# Mutations in a nanobody directed at a Bacillota DUF2187 domain-containing protein

Target, the DUF2187 domain-containing protein: MEKEKLHIGDQVTCSVKEDMDAPFEGVVEKVYENSALLSITQYASADRTHAMELNHKIVVSLARMKMAKKQAHQAKEA

Starting nanobody: EVQLLESGGGEVQPGGSLRLSCAASGFTFSDAWMSWYRQAPGKQREWVSTIDLDGDTYYAESVKGRFTISRDNAKNTLYLQMSSLRAEDTAVYYCAKWGYPPGSNEPGGYDYWGQGTLVTVKP

Predicted starting complex, target first:
């Protein structure tokens, strides 16, 4: 993921096996140089305890995320 | 309403293969992330594999290299090709559709589940 393409409120797909067993979705709260702070919004039920331990917030490297595919309708500003 | 029906389970010897299918209805199949979970007797339900809208696939470490998730959007069908099966793969396998959390209060794993199909790998 290129930093310039990522904005606050974007929905992204992430895979961070160190913290979450399955891939998950998040909404961008803040963009840094090589990472972003996400609110975890959707995750596998197996990861419920992991998400609660993280208080549904996680900093993820831009290399481990991609835009959620369903941008076709329109992006909503957060 | 979301309906998911798994099939293809059965008994198999160690090292064997099975292909599971999940017939989906009640939603736009191509717009949904689809997953497989499994639950062995006396254990919690465990995530197995996910396929997203781009066709990217994700696997639990315990099944990586042995299982392949795929989807056929024209047939509204999700598949799990299982190979090199082991006794520890014995479980009821569930097809799951991810739902979006309602509102803004609580994120979560709001999965819709099928009834499951039993896979037994003989010891």
């Amino acid at each position: 993921m290129e930093k310039e393409k990522l904005h606050i409120g974007d929905q992204v797909t992430c895979s961070v096996k160190e913290d979450m067993d399955a891939p998950f979705e998040g909404v961008v709260e803040k963009v840094y140089e090589n990472s972003a702070l996400l609110s975890i919004t959707q995750y596998a039920s197996a990861d419920r305890t992991h998400a609660m331990e993280l208080n549904h917030k996680i900093v993820v490297s831009l290399a481990r995320m991609k835009m959620a595919k369903k941008q076709a309708h329109q992006a909503k500003e957060a | 309403e979301v309906q998911l029906l798994e099939s293809g389970g059965g008994e198999v010897q160690p090292g064997g293969s099975l292909r599971l299918s999940c017939a989906a209805s009640g939603f736009t199949f191509s717009d949904a992330w689809m997953s497989w979970y499994r639950q062995a007797p006396g254990k919690q339900r465990e995530w197995v594999s996910t396929i997203d809208l781009d066709g990217d696939t994700y696997y639990a470490e315990s099944v990586k290299g042995r299982f392949t998730i795929s989807r056929d959007n024209a047939k509204n069908t999700l598949y799990l090709q299982m190979s090199s099966l082991r006794a520890e793969d014995t479980a009821v396998y569930y097809c799951a559709k991810w739902g979006y959390p309602p509102g803004s209060n609580e994120p979560g794993g709001y999965d819709y589940w099928g009834q499951g199909t039993l896979v037994t790998v003989k010891p």

The site spans strands and loops of the target. In the starting design, binder W33, W47, T50 and Y58 surround target P23, and the CDR2 aspartates D52, D54 and D56 form salt bridges with target K66. CDR3 lies along target T41 to A44.

Every statement about binding is a prediction from a modelled interface, with neither structures nor outcomes measured. Numbering is sequential along each chain and follows no antibody scheme. Residues belong to the binder unless marked as the target's, and each mutant is compared with the current lead, initially the starting design.

## G99->Q

In the G99->Q mutant, the predicted hold on the target is essentially unchanged. G99 in CDR3 only grazes target Q42, and the glutamine finds no lasting partner. Elsewhere, Y37 gains a hydrogen bond to the backbone of target S45, while P107 loses contact with target T41. The mutation is not kept.

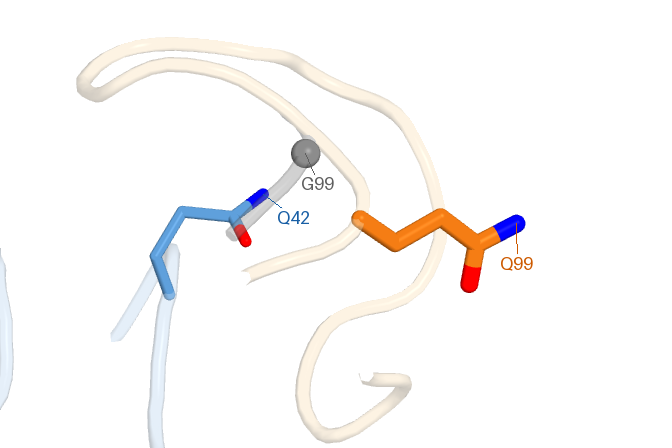
G99->Q beside target Q42, with the old side chain gray, the new one orange and target residues blue. These views use one predicted model apiece and draw its polar contacts as dashes; a bond that most other predictions lack is treated as absent in the text.

## D111->G

The model estimates that D111->G greatly diminishes binding. D111 in CDR3 only brushes target A44 and S45, yet the mutant has no reliable docked arrangement. Such faint contacts do not explain the loss, though glycine may loosen the base of the loop.

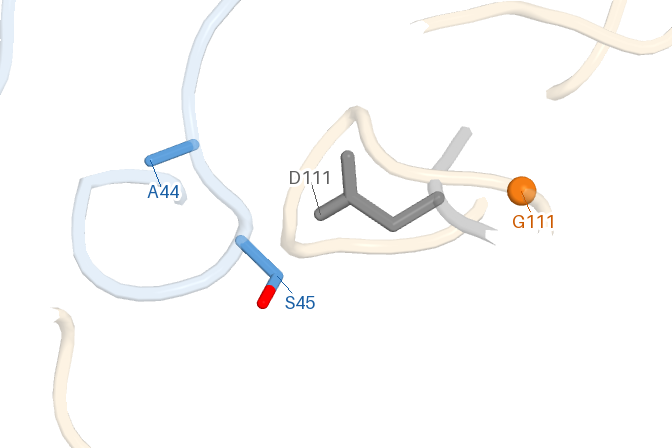
D111->G laid onto the earlier design's pose, with target A44 and S45.

## D56->R/P107->T

D56->R/P107->T is, by prediction, probably a much worse binder, and it cannot be placed with confidence. Arginine replaces an aspartate paired with target K66, plausibly turning attraction into repulsion. Threonine replaces a CDR3 proline resting against target T41 and H56, so either mutation could be responsible.

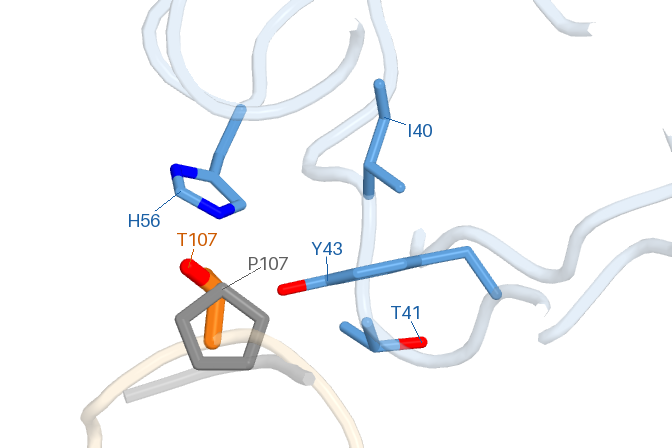
P107->T with target I40, T41, Y43 and H56.

## D111->E

With D111->E, the binder's modelled grip is stronger. Where aspartate scarcely reaches target S45, glutamate hydrogen-bonds to both its backbone and its side chain, probably because the extra methylene brings the carboxylate within range. Framework Y37 also gains a bond to that backbone. This mutant becomes the current lead.

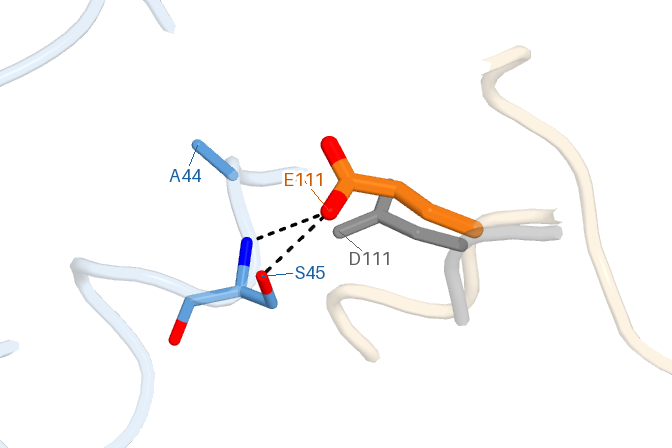
D111->E with target A44 and S45.

## D52->E/Y58->R

The calculation indicates that D52->E/Y58->R sharply reduces binding, and no dependable complex emerges. In the current lead, D52 pairs with target K66 and Y58 lies against target S15 and P23. The longer acid may fit the CDR2 cluster poorly, or arginine may be a poor substitute for a ring against proline; the effects are not separated.

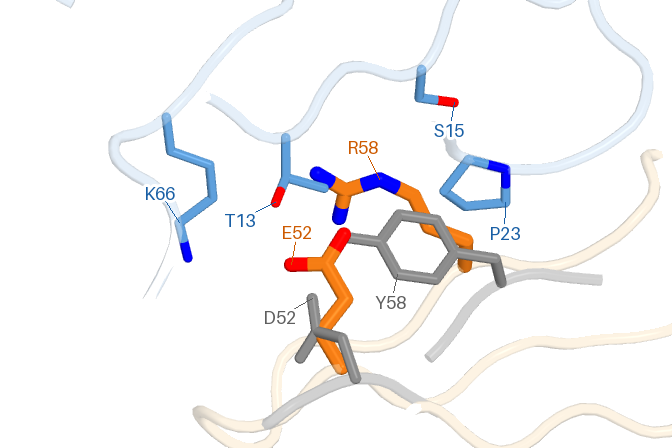
D52->E/Y58->R with target T13, S15, P23 and K66.

## L53->D/Y100->K/P107->L

The prediction marks L53->D/Y100->K/P107->L as probably a better binder. D53 retains the leucine's contact with target K69 and adds a complementary charge. Y100 bonds to the backbone of target T41 and touches target Q42, A75 and K76, whereas K100 merely skims target Q42. L107 keeps the proline's contact with target H56 but not with target T41.

Elsewhere, G109 gains a main-chain hydrogen bond with target Y43, W33 meets target F24 and E111 meets target A44, while D54 loses a salt bridge to target K69. The benefit may come from this resettling, but no single mutation can be credited. All three are carried forward.

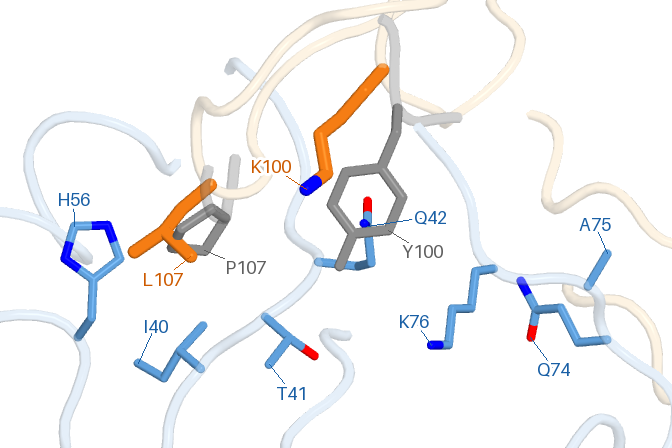
Y100->K/P107->L with target I40, T41, Q42, H56, Q74, A75 and K76.

## D53->A/W98->S

In the D53->A/W98->S mutant, the computed hold is far weaker. A53 still touches target K69 and adds a backbone hydrogen bond to it. In CDR3, W98 covers target Q42, Y43 and A44, but serine hardly reaches even the first. Y37 and E111 also each lose a contact with target S45. Removal of the broad indole ring is the likelier cause, although it is not tested alone.

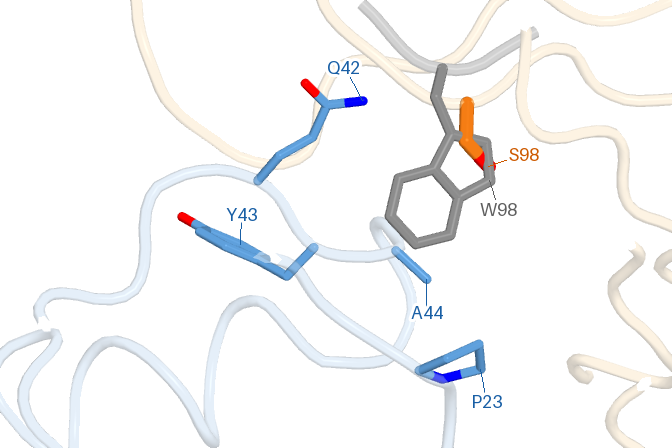
W98->S with target P23, Q42, Y43 and A44.

## D31->E

The model estimates that D31->E leaves binding about the same. D31 in CDR1 pairs with target K70 in the starting design but has no stable partner in the current lead. Glutamate restores that salt bridge, perhaps too exposed to water to contribute much. The current lead keeps D31.

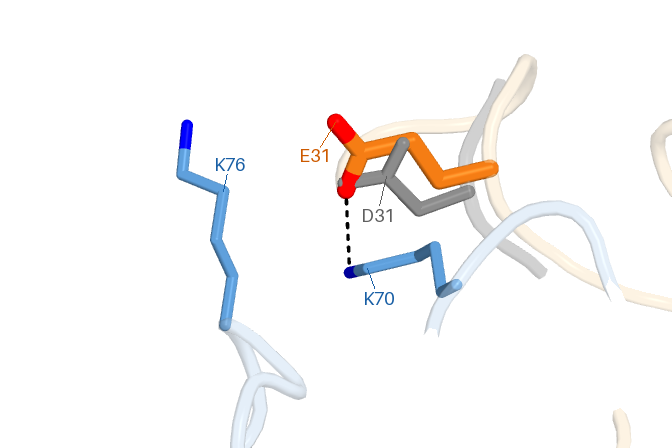
D31->E with target K70 and K76.

## F29->V/G99->E

F29->V/G99->E is computed to be a probable improvement in binding. Position 29 in CDR1 makes no persistent target contact before or after, and E99 lacks even the glycine's light touch on target Q42. The effect appears indirect: the G103 backbone gains hydrogen bonds to target Q11 and E25, and K100 settles against target Q42, although Y37 loses its bond to target S45. Either mutation might reshape CDR3, and both enter the current lead.

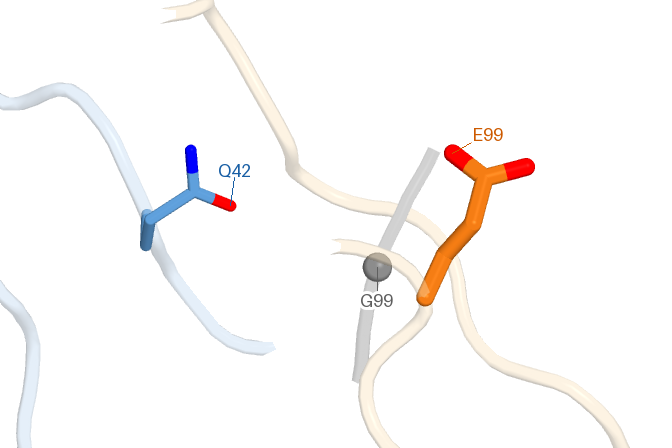
G99->E with target Q42.

## P102->N

With P102->N, the predicted grip is much weaker. P102 only grazes target E25, and asparagine makes no lasting contact. However, neighbouring G103 loses both bonds to target Q11 and E25, and K100 leaves target Q42, which E99 and P101 now touch. The rigid proline probably holds this stretch of CDR3 in a useful shape.

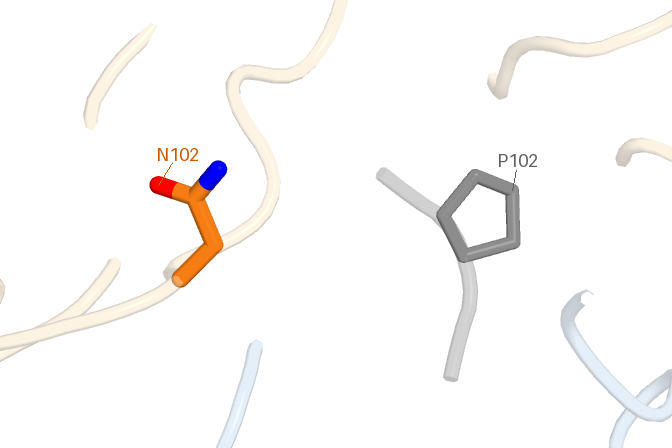
P102->N with the old binder laid onto the new pose and no target residue near enough to draw.

## Y58->M/W98->F/P102->N

Modelling suggests that Y58->M/W98->F/P102->N severely diminishes binding, leaving no trustworthy pose. The mutant removes the ring against target S15 and P23 and shrinks the one over target Q42 to A44. Because P102->N is already unfavourable alone, the cost of the two aromatic replacements remains unclear.

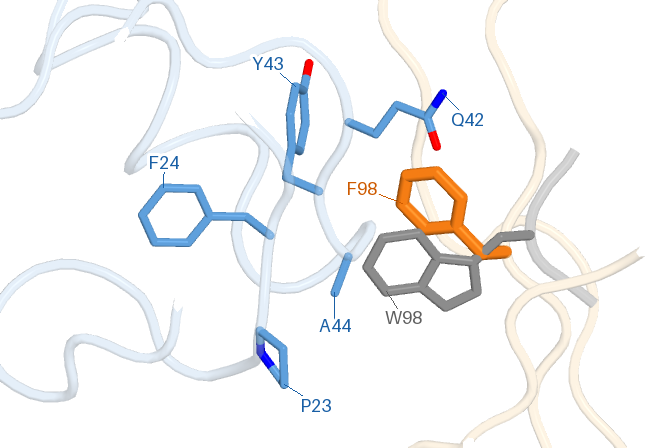
W98->F with target P23, F24, Q42, Y43 and A44.

## G109->T

G109->T is, by prediction, probably a far poorer binder. In the current lead, the backbone of this CDR3 glycine bonds to target R48; threonine bonds instead to the backbone of target Y43. G103 loses its two hydrogen bonds and Y37 parts from target A46, suggesting that the branched side chain disturbs the wider loop.

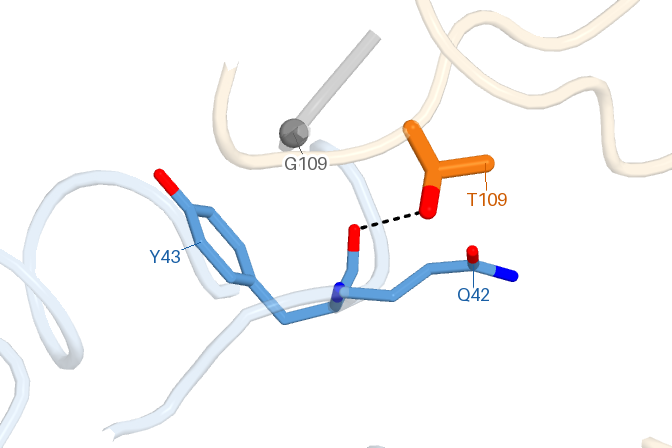
G109->T with target Q42 and Y43.

## G108->L

In the G108->L mutant, the expected hold is far weaker. A main-chain hydrogen bond with target T41 gives way to leucine packing against target Y43, and the binder shifts. K100 gains a salt bridge with target E25, but Y37, Y59 and G103 lose contacts with target A46, K17 and Q11, respectively. The close backbone pairing may leave no room for a bulky side chain.

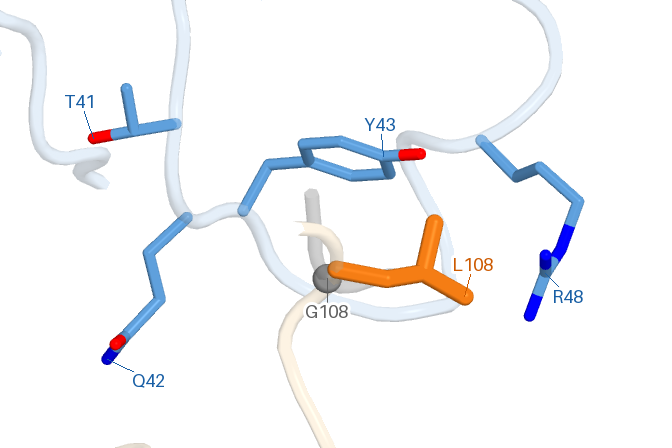
G108->L with target T41, Q42, Y43 and R48.

## D56->K/Y110->N

The model estimates that D56->K/Y110->N greatly reduces binding. K56 forfeits the salt bridge with target K66 and brings a like charge near it. In CDR3, Y110 lies against target R48, which the smaller asparagine only brushes. Both losses plausibly contribute.

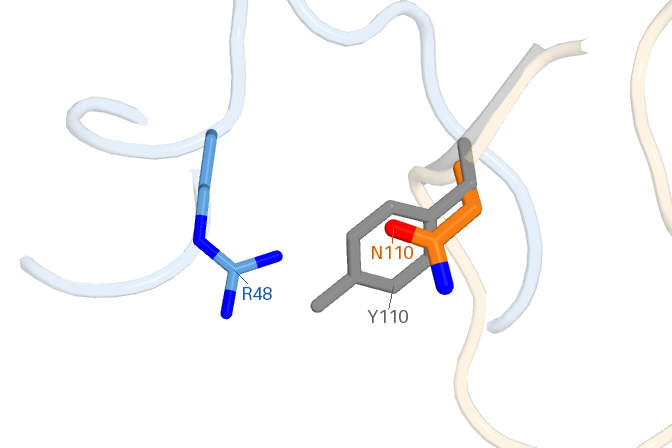
Y110->N with target R48.

## Y58->L/W98->T/E106->L

The prediction marks Y58->L/W98->T/E106->L as probably a much worse binder, with no reliable placement. The rings against target S15 and P23 and over target Q42 to A44 are both removed, and leucine replaces E106, whose backbone bonds to target Q42. Lost aromatic surface is a reasonable explanation, but the three effects cannot be disentangled.

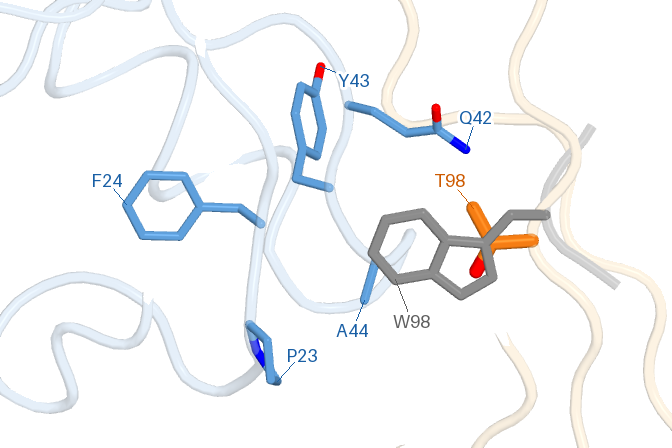
W98->T with target P23, F24, Q42, Y43 and A44.

## W98->Y/E111->S

With W98->Y/E111->S, the modelled hold is much weaker, and no convincing complex forms. Tyrosine offers less surface than tryptophan to target Q42, Y43 and A44, and serine is probably too short to reproduce the glutamate's bonds to target S45. Either could account for the result.

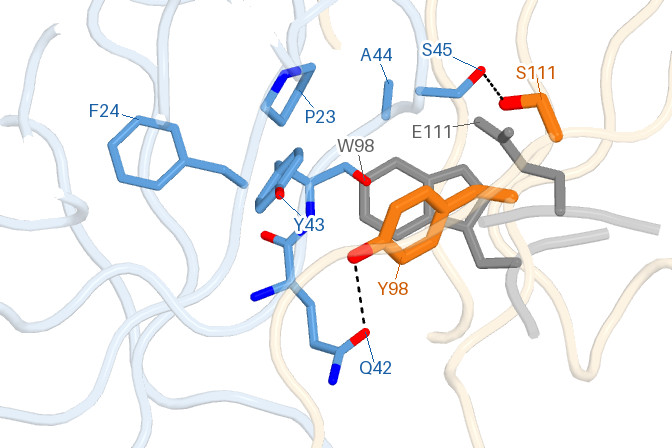
W98->Y/E111->S with target P23, F24, Q42, Y43, A44 and S45.

## The best design and what the target favours

Best design overall: EVQLLESGGGEVQPGGSLRLSCAASGFTVSDAWMSWYRQAPGKQREWVSTIDDDGDTYYAESVKGRFTISRDNAKNTLYLQMSSLRAEDTAVYYCAKWEKPPGSNELGGYEYWGQGTLVTVKP

This design carries F29->V/L53->D/G99->E/Y100->K/P107->L/D111->E. It is predicted to bind far better than the starting nanobody, and its interface is modelled with confidence.

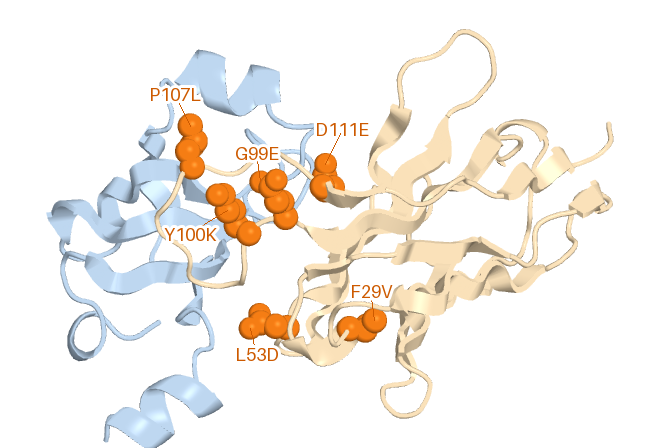
The whole final complex, with the target pale blue, the binder pale orange and side chains that differ from the start as orange spheres.

The predictions favour broad aromatic surfaces at two patches: W33, W47 and Y58 around target P23, and W98 over target Q42 to A44. They also favour acids at 52, 54 and 56 around target K66, and Y110 against target R48. These preferences are inferred from contacts and combined mutants. The clearest single gain is glutamate at 111, which appears long enough to bond with target S45.

Much of the remaining interface uses the CDR3 backbone, at G103, E106, G108 and G109, with K100 and L107 packing alongside. Here the predictions favour keeping proline at 102 and glycine at 108 and 109. They show no clear reward for an added salt bridge to target K70, and they disfavour designs with a positive charge at 56, a smaller residue at 98, no ring at 58, or added bulk at 108 or 109.